Side-chain changes in a minibinder for an epoxide hydrolase domain protein

The target was a limonene-1,2-epoxide hydrolase domain-containing protein from Alphaproteobacteria: MSGALEEVLSFFGEWGLAKADMIEAMRRRFTDQTVWENVGIATTVGFGQAMVFLEGFSAQYPFERGEVIVHHAAVIGNVVLTERTDIFYDAADKAIATIRLMGIFEMDGPKILAWRDYFDTKAGF

The starting design was an 89-residue helical minibinder: GKSKREKKLERGKKRAFRAFLRITSARQRMQENGKDVDEFDEVLEFLIILMAAFRKMLDGEMTDKEFKEFLKKYGGKPDLMFDVLKELQ

Modelled complex:
């Protein structure tokens, strides 16, 4: 479904900006049932717990903006598969975390039901 | 090169982050089982603040004395953290 792919790419276009934009992008797409998993690291359910996780990540990696580079994406119905590089930058525009990953989104229209990112947990954590 | 003190601070911050990740996952499991997660939430908040304190020390924005005073101010939170982590075993 081209709609799910468009929704995910739109999400990344907003999520990969300033931290405030990232938070707002998630607020608009997460429900209280959204499962967000950083595989092998942590899982949260709902927007509130996702924000607690993001706050902890921000404390470890104090970034001001992100960048999402989508290398490849595919869609099967409401499931979107992505190969990405996510980069987090500090106030001096220095990359302080760079994560190469495969991600899966399970969509319901513009809402994210589940989001799982698979990455090498030893490569930057 | 990093000094011995800087390496210790970085290790402390990383340990706090790893604890934060473990408690995040455990909180979800506790909540799914209908259990009270208030103590988990308190420890998560403390760990976020603790990581920020370590960063300030690494950046020269907080002294060792100020860090010790910070720990005294949050006196019960390290013990609570230990109790929560013990429950996860």
């Amino acid at each position: 479904m081209s709609g799910a792919l468009e929704e995910v790419l739109s999400f990344f276009g907003e999520w990969g900006l300033a931290k405030a934009d990232m938070i707002e992008a998630m607020r608009r797409r997460f429900t209280d049932q959204t499962v967000w998993e950083n595989v092998g690291i942590a899982t949260t359910v709902g927007f509130g717990q996702a924000m607690v996780f993001l706050e902890g990540f921000s404390a470890q990696y104090p970034f001001e903006r992100g960048e999402v580079i989508v290398h490849h994406a595919a869609v099967i119905g409401n499931v979107v598969l992505t190969e990405r590089t996510d980069i987090f930058y500090d106030a001096a525009d220095k990359a302080i975390a760079t994560i190469r990953l495969m991600g899966i989104f399970e969509m319901d229209g513009p809402k994210i039901l589940a989001w799982r990112d698979y990455f090498d947990t030893k490569a930057g954590f | 090169g990093k000094s011995k003190r800087e390496k210790k601070l970085e290790r402390g911050k990383k340990r706090a982050f790893r604890a934060f990740l473990r408690i995040t996952s455990a909180r979800q499991r506790m909540q799914e089982n209908g259990k009270d997660v208030d103590e988990f939430d308190e420890v998560l908040e403390f760990l976020i603040i603790l990581m920020a304190a370590f960063r300030k020390m690494l950046d020269g924005e907080m002294t060792d004395k100020e860090f010790k005073e910070f720990l005294k101010k949050y006196g019960g939170k390290p013990d609570l953290m230990f109790d929560v982590l013990k429950e996860l075993q």

The site on the target combined a strand running from I41 to V45, a helical face from Q49 to Q60, and loop residues including Y61, P62 and F125. All structures and binding outcomes described here were predicted from models of the complex, and none was measured.

In the binder's first helix, F17, F20 and L21 lay against a largely hydrophobic target surface, while T24 and Q28 met the strand. On either side, binder K13 and R27 hydrogen-bonded to target Q60 and Q49, respectively. The second helix placed L44, I48, M51 and R55 along the target from V52 to P62. Every change was made in the binder, and each variant was compared with the baseline, the best design up to that point.

The first variant combined K13N, S25V, L44W and M51N, and scored far below the starting design. No reliable bound arrangement emerged, so the explanation rests on the old contacts. Asparagine may have been too short to keep the hydrogen bonds from K13 to target Q60, and too polar to replace M51 against target G56 and A59. Tryptophan also added considerable bulk beside target V52.

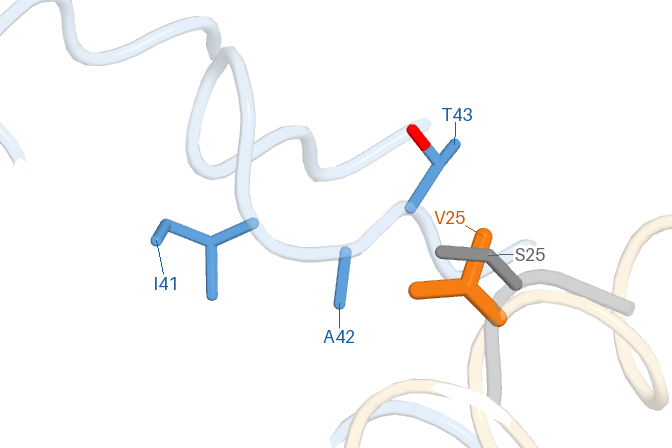
Binder change S25V beside target I41, A42 and T43, with the old side chain gray, the new one orange and target residues blue. Here and below, any dashes link polar atoms that lie close in one sampled model; only those that persist from model to model count as bonds in the text.

K14S, F20A, Q28N and D41E together were predicted to be severely damaging. Binder F20 had rested on target V52, F53 and G56, where the absence of a glycine side chain lets a ring approach the helix closely. Alanine would leave most of that space empty. This was a plausible cause, although it was not separated from the other three changes.

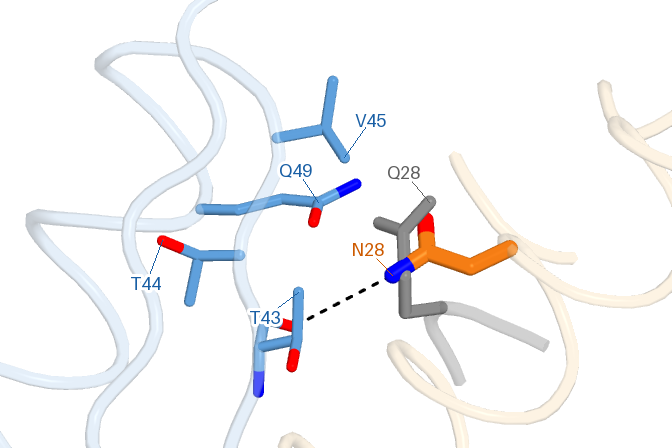
Binder change Q28N near target T43, T44, V45 and Q49.

With K14H, R27S, Q28L and D41Y, predicted affinity was much lower. Binder R27 had both lain against target Q49 and hydrogen-bonded to it, and serine probably lacked the reach for either role. Tyrosine at binder position 41 would also have put a large ring near the same glutamine.

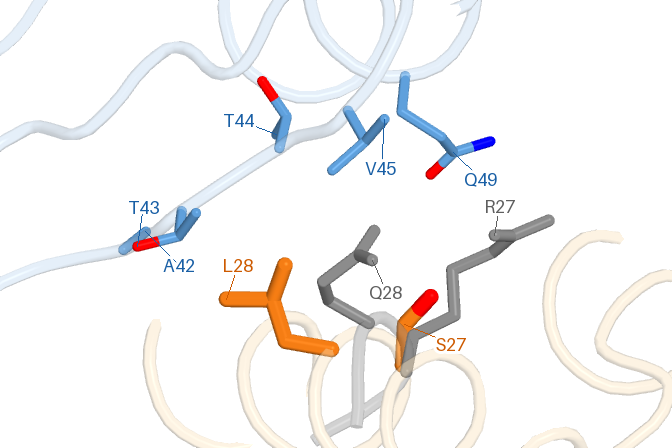
Binder changes Q28L and R27S with target A42 to V45 and Q49.

The pair F17Y and Q28F scored well below the baseline. Binder F17 had nestled against target Q60, Y61 and F125. Tyrosine adds only a hydroxyl, but in an enclosed space that group needs both room and a hydrogen-bond partner. Alternatively, phenylalanine may have fitted poorly where binder Q28 had touched target V45.

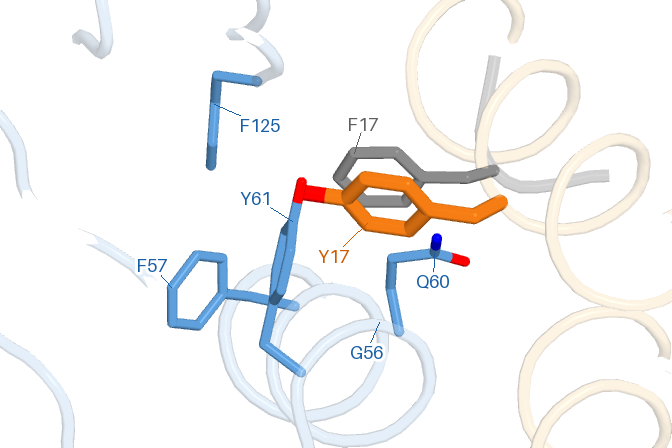
Binder change F17Y among target G56, F57, Q60, Y61 and F125.

A52R with R55Q was predicted to be advantageous, and this variant became the baseline. Binder A52 had made no lasting contact, whereas arginine lay against target E55 and formed a salt bridge with it. The glutamine at binder position 55 did not hold the old contact with target P62 in this model. Elsewhere, binder F17 gained contact with target G56, and binder S25 hydrogen-bonded to the backbone of target I41. Binder K13 lost one bond to target Q60 but kept the one to its backbone. In effect, a positive charge had moved one helical turn to meet an acidic partner, a likely source of the gain, though neither change was tested alone.

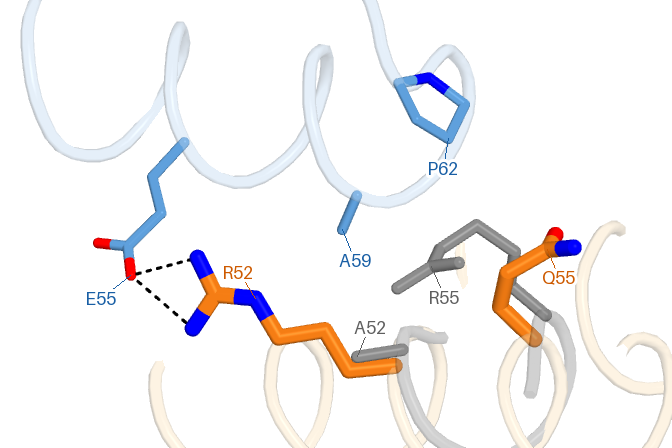
Binder changes A52R and R55Q with target E55, A59 and P62.

The combination of K14N, F20L, S25R and I48R fell far short of the new baseline. Leucine kept binder position 20 hydrophobic but lacked the broad, flat face that had covered target V52, F53 and G56. Arginine in place of binder I48 brought a charge near target E55, yet it may have disrupted the close fit over G56. With no dependable model of the complex, the part played by S25R could not be judged.

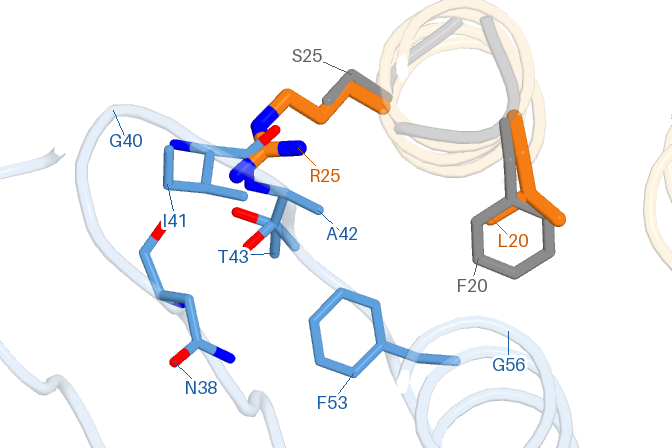
Binder changes S25R and F20L with target residues including I41, A42, T43, F53 and G56.

Predicted affinity dropped sharply with M51R and R52K. Binder M51 had covered target G56 and A59, a small nonpolar patch with little to offer a charged group. Lysine preserved the charge at binder position 52, but it is shorter than arginine and lacks the forked tip that pairs well with a carboxylate such as that of target E55. Either change could have been responsible.

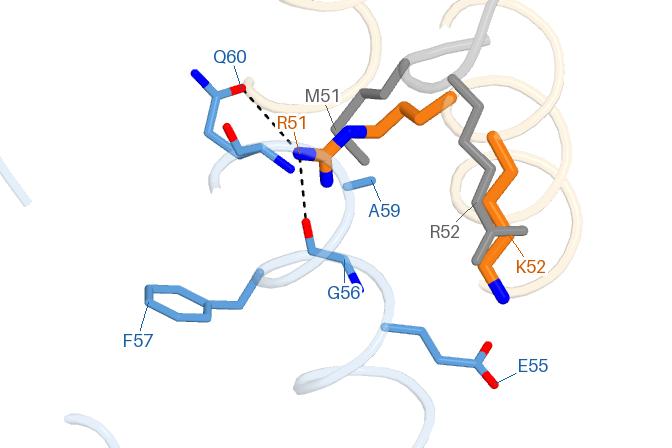
Binder changes M51R and R52K along target E55, G56, A59 and Q60.

A variant carrying K13N, F17H, F20W and R27Y scored far below the baseline. All four positions had been in contact with the target. Histidine made the ring beside target F125 smaller and more polar, while tryptophan enlarged the one beside target V52. The hydrogen bonds to target Q60 and Q49 were also at risk. Keeping rings at binder positions 17 and 20 was not enough in this setting.

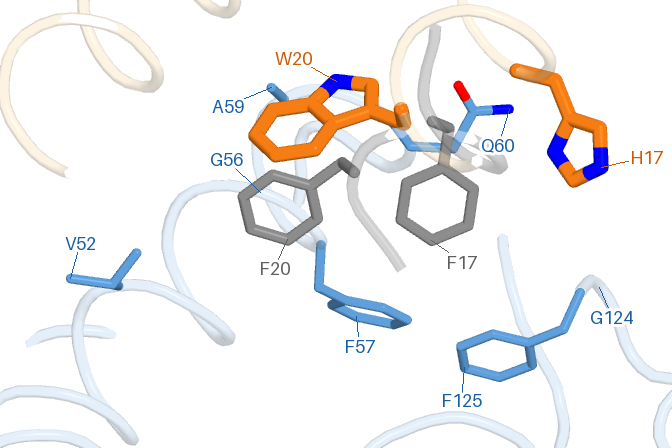
Binder changes F17H and F20W with target V52, G56, Q60 and F125.

K13Y, R18L, M51R and R52Q were together predicted to be strongly damaging. Glutamine at binder position 52 could not form the salt bridge to target E55, and M51R again put a charge where methionine had met target G56 and A59. Tyrosine removed the amino group with which binder K13 had engaged target Q60. Binder R18, by contrast, had only grazed target F125.

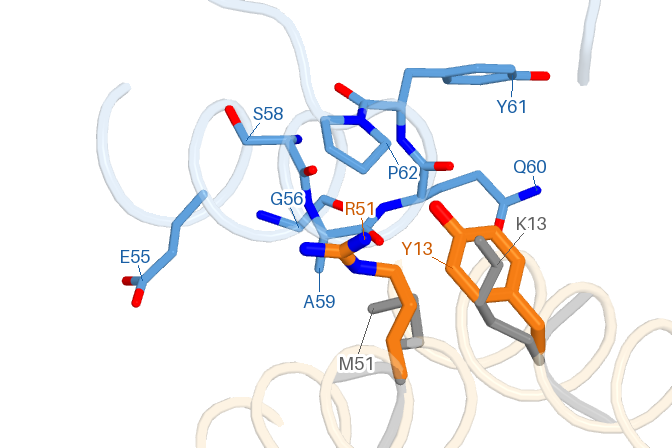
Binder changes M51R and K13Y beside target G56, A59, Q60, Y61 and P62.

For K13T with T24K, predicted affinity was again much lower. These changes shortened a long side chain and lengthened a short one. Threonine was unlikely to reach the backbone of target Q60, and lysine may have found too little room where binder T24 had sat against target A42.

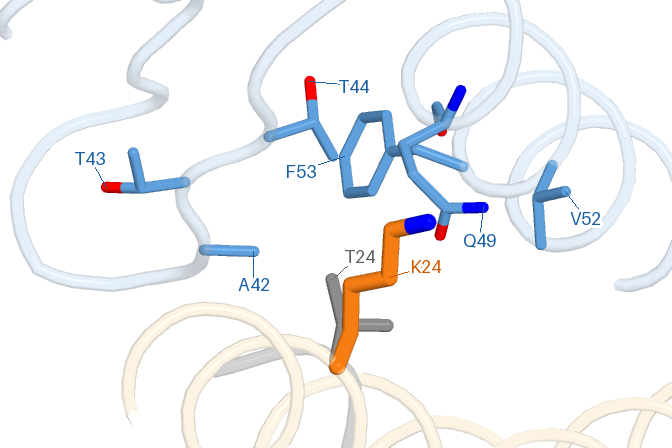
Binder change T24K with target A42, T43, Q49, V52 and F53.

Q28H and G76D were predicted to be tolerated, scoring about level with the baseline, which was retained. Histidine leaned on target T43, whereas glutamine had touched V45, and binder S25 lost its hydrogen bond to target I41. Binder position 76, in the third helix, had no stable target contact before or after.

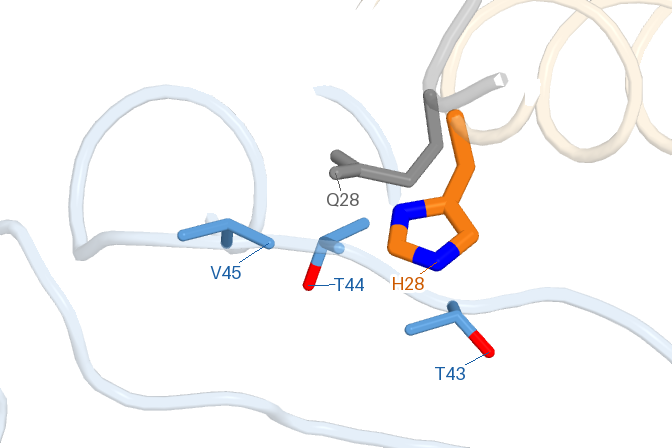
Binder change Q28H beside target T43, T44 and V45.

Pairing Q28H with K73E left predicted affinity essentially unchanged, and the baseline stayed. The histidine again settled on target T43, and binder L21 picked up contact with target F125. The charge reversal at binder position 73 involved no persistent contact with the target. Exchanging one strand contact for another seemed to be an even trade.

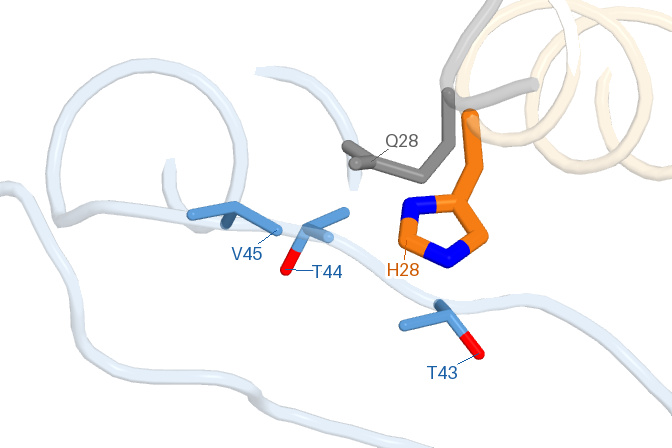
Target T43, T44 and V45 around binder change Q28H.

L44F, I48V, M51F and R52K gave a variant that scored far lower. The first three changes kept the binder's second helix hydrophobic but reshaped it, adding rings near target V52 and A59 and trimming the side chain over target E55 and G56. The fit may depend on shape as well as hydrophobicity, although lysine could also have weakened the salt bridge to target E55.

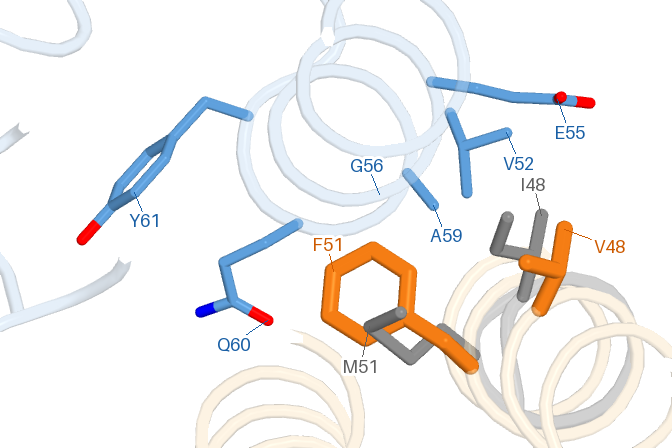
Binder changes M51F and I48V along target V52, E55, G56, A59 and Q60.

The variant with S25R, F54Y, D59K and P78V scored above the baseline and replaced it, carrying all four changes forward. Arginine kept the hydrogen bond that binder S25 had made to the backbone of target I41, and its long side chain also lay along target I41 and A42. Binder L44 regained a firm contact with target V52, and binder M51 extended to target Q60. The other three changed residues made no lasting target contact, though they may have influenced the binder's fold or charge. S25R offered the most direct explanation, but it was not isolated. Its earlier appearance in a much poorer variant suggested that the accompanying changes had done the damage there.

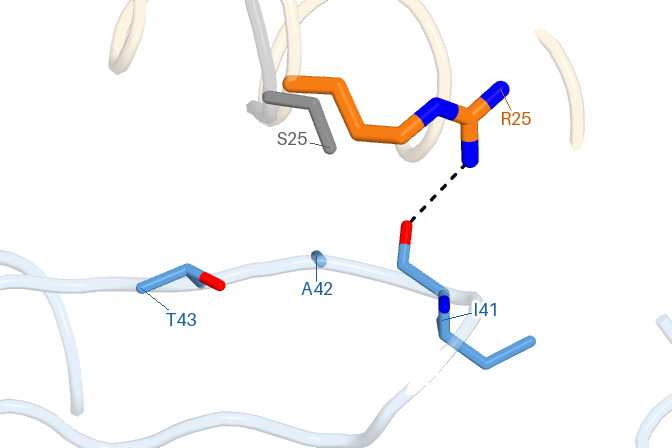
Binder change S25R against target I41, A42 and T43.

F17M, F20Y, R25K and R52K were predicted to be highly damaging as a set, although each looked conservative. Methionine gave up the ring against target G56, Q60 and F125, and tyrosine brought a hydroxyl to the nonpolar surface around target V52 and F53. The two lysines kept the charge of the arginines, but perhaps not their fit against target I41 and E55.

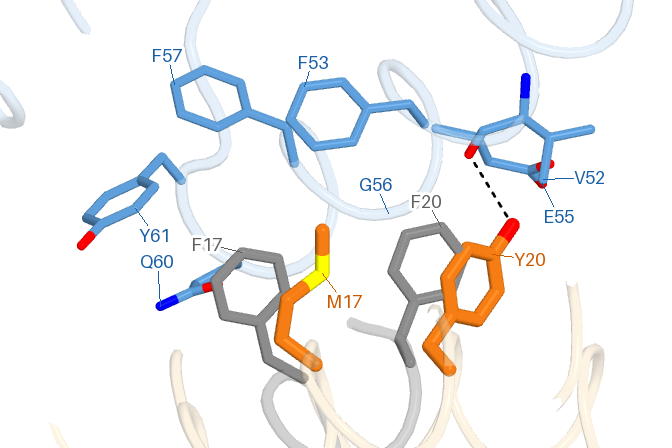
Binder changes F17M and F20Y with target V52, F53, G56, Q60 and Y61.

Q28H with K65E scored on a par with the baseline and was not adopted. Binder Q28 by then only brushed the target strand, and histidine once more rested on T43. Binder M51 lost its contact with target Q60, while binder position 65 stayed out of the interface. Histidine had now been neutral alongside three different partners.

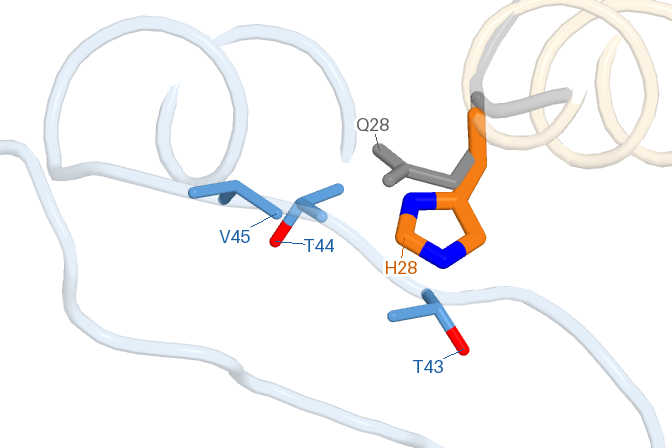
Binder change Q28H next to the target strand at T43, T44 and V45.

Predicted affinity was far lower for F17Y, D41S, I48N and M51L. Asparagine put a polar amide where binder I48 had covered target E55 and G56, and branched leucine may not have followed methionine's path across target G56, A59 and Q60. F17Y had now appeared in two very poor variants, which cast suspicion on the hydroxyl without establishing its role.

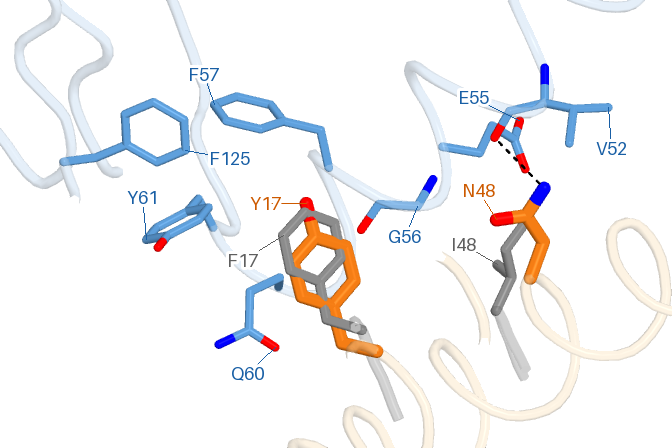
Binder changes F17Y and I48N with target V52, E55, G56, Q60 and F125.

The changes K13Q, L21W, Q28F and D41E scored well below the baseline. Binder L21 had fitted among target I41, F53 and F125, where tryptophan was probably too large. Glutamine might also have missed the bond from binder K13 to target Q60. Q28F recurred from an earlier poor variant, so bulk beside the target strand remained another possible cause.

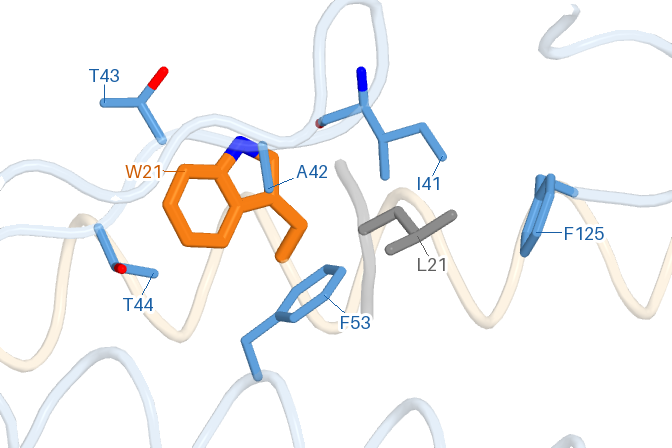
Binder change L21W among target I41, A42, F53 and F125.

T24Y with I48K was predicted to be severely damaging. Tyrosine, like lysine before it, was much larger than the threonine that had fitted against target A42. At binder position 48, lysine followed arginine and asparagine in replacing a branched hydrocarbon with a polar group over target G56. Nearness to target E55 was apparently not enough to make this combination work.

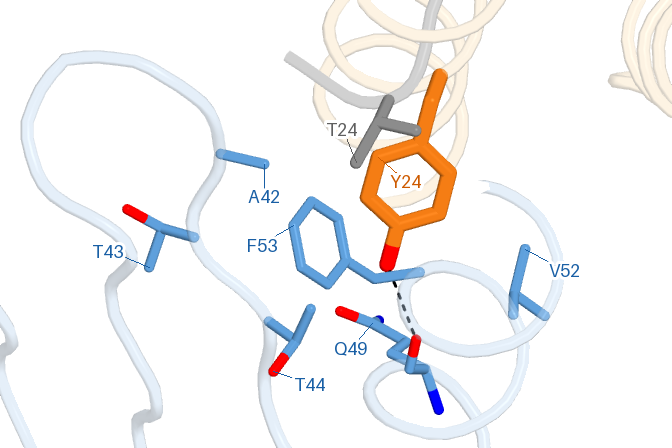
Binder change T24Y with target A42, T43, Q49, V52 and F53.

The best design overall carried S25R, A52R, F54Y, R55Q, D59K and P78V. It scored far above the starting design, and its interface was modeled with confidence. In this model, binder Q55 did rest against target P62.

Its sequence was: GKSKREKKLERGKKRAFRAFLRITRARQRMQENGKDVDEFDEVLEFLIILMRAYQKMLKGEMTDKEFKEFLKKYGGKVDLMFDVLKELQ

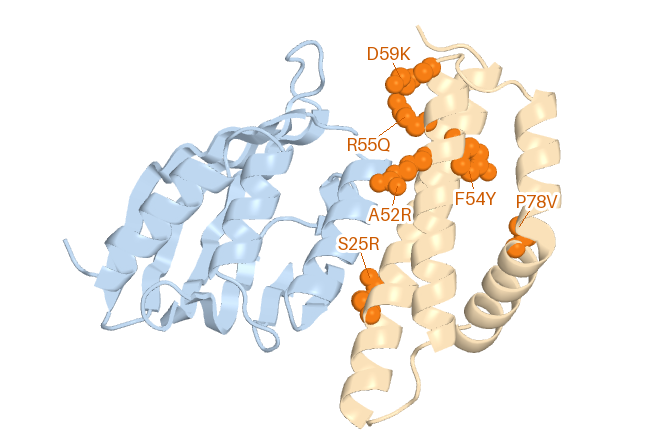
The final complex, with the target pale blue, the binder pale orange and side chains that differ from the start as orange spheres.

For this target, the predictions favored a closely fitted hydrophobic center. Phenylalanines at binder positions 17 and 20 covered target V52, F53, G56, Q60 and F125, with leucine at 21 against target I41, F53 and F125 and a small threonine at 24 against target A42. On the binder's second helix, L44, I48 and M51 supplied aliphatic side chains along the target helix from V52 to Q60.

Around that center, the predictions favored long, basic side chains with specific partners: binder K13 with the backbone of target Q60, binder R25 with the backbone of target I41, binder R27 with target Q49, and binder R52 with target E55. Binder position 28 accepted glutamine or histidine, and acidic residues at 65, 73 and 76 made little difference.

The predictions argued against enlarging binder positions 21 and 24, altering the rings at 17 and 20, putting polar groups at 48 and 51, or shortening the basic side chains, even from arginine to lysine. Because these changes always came in groups, and the poor variants gave no reliable bound structure, each caution remained an inference about its position.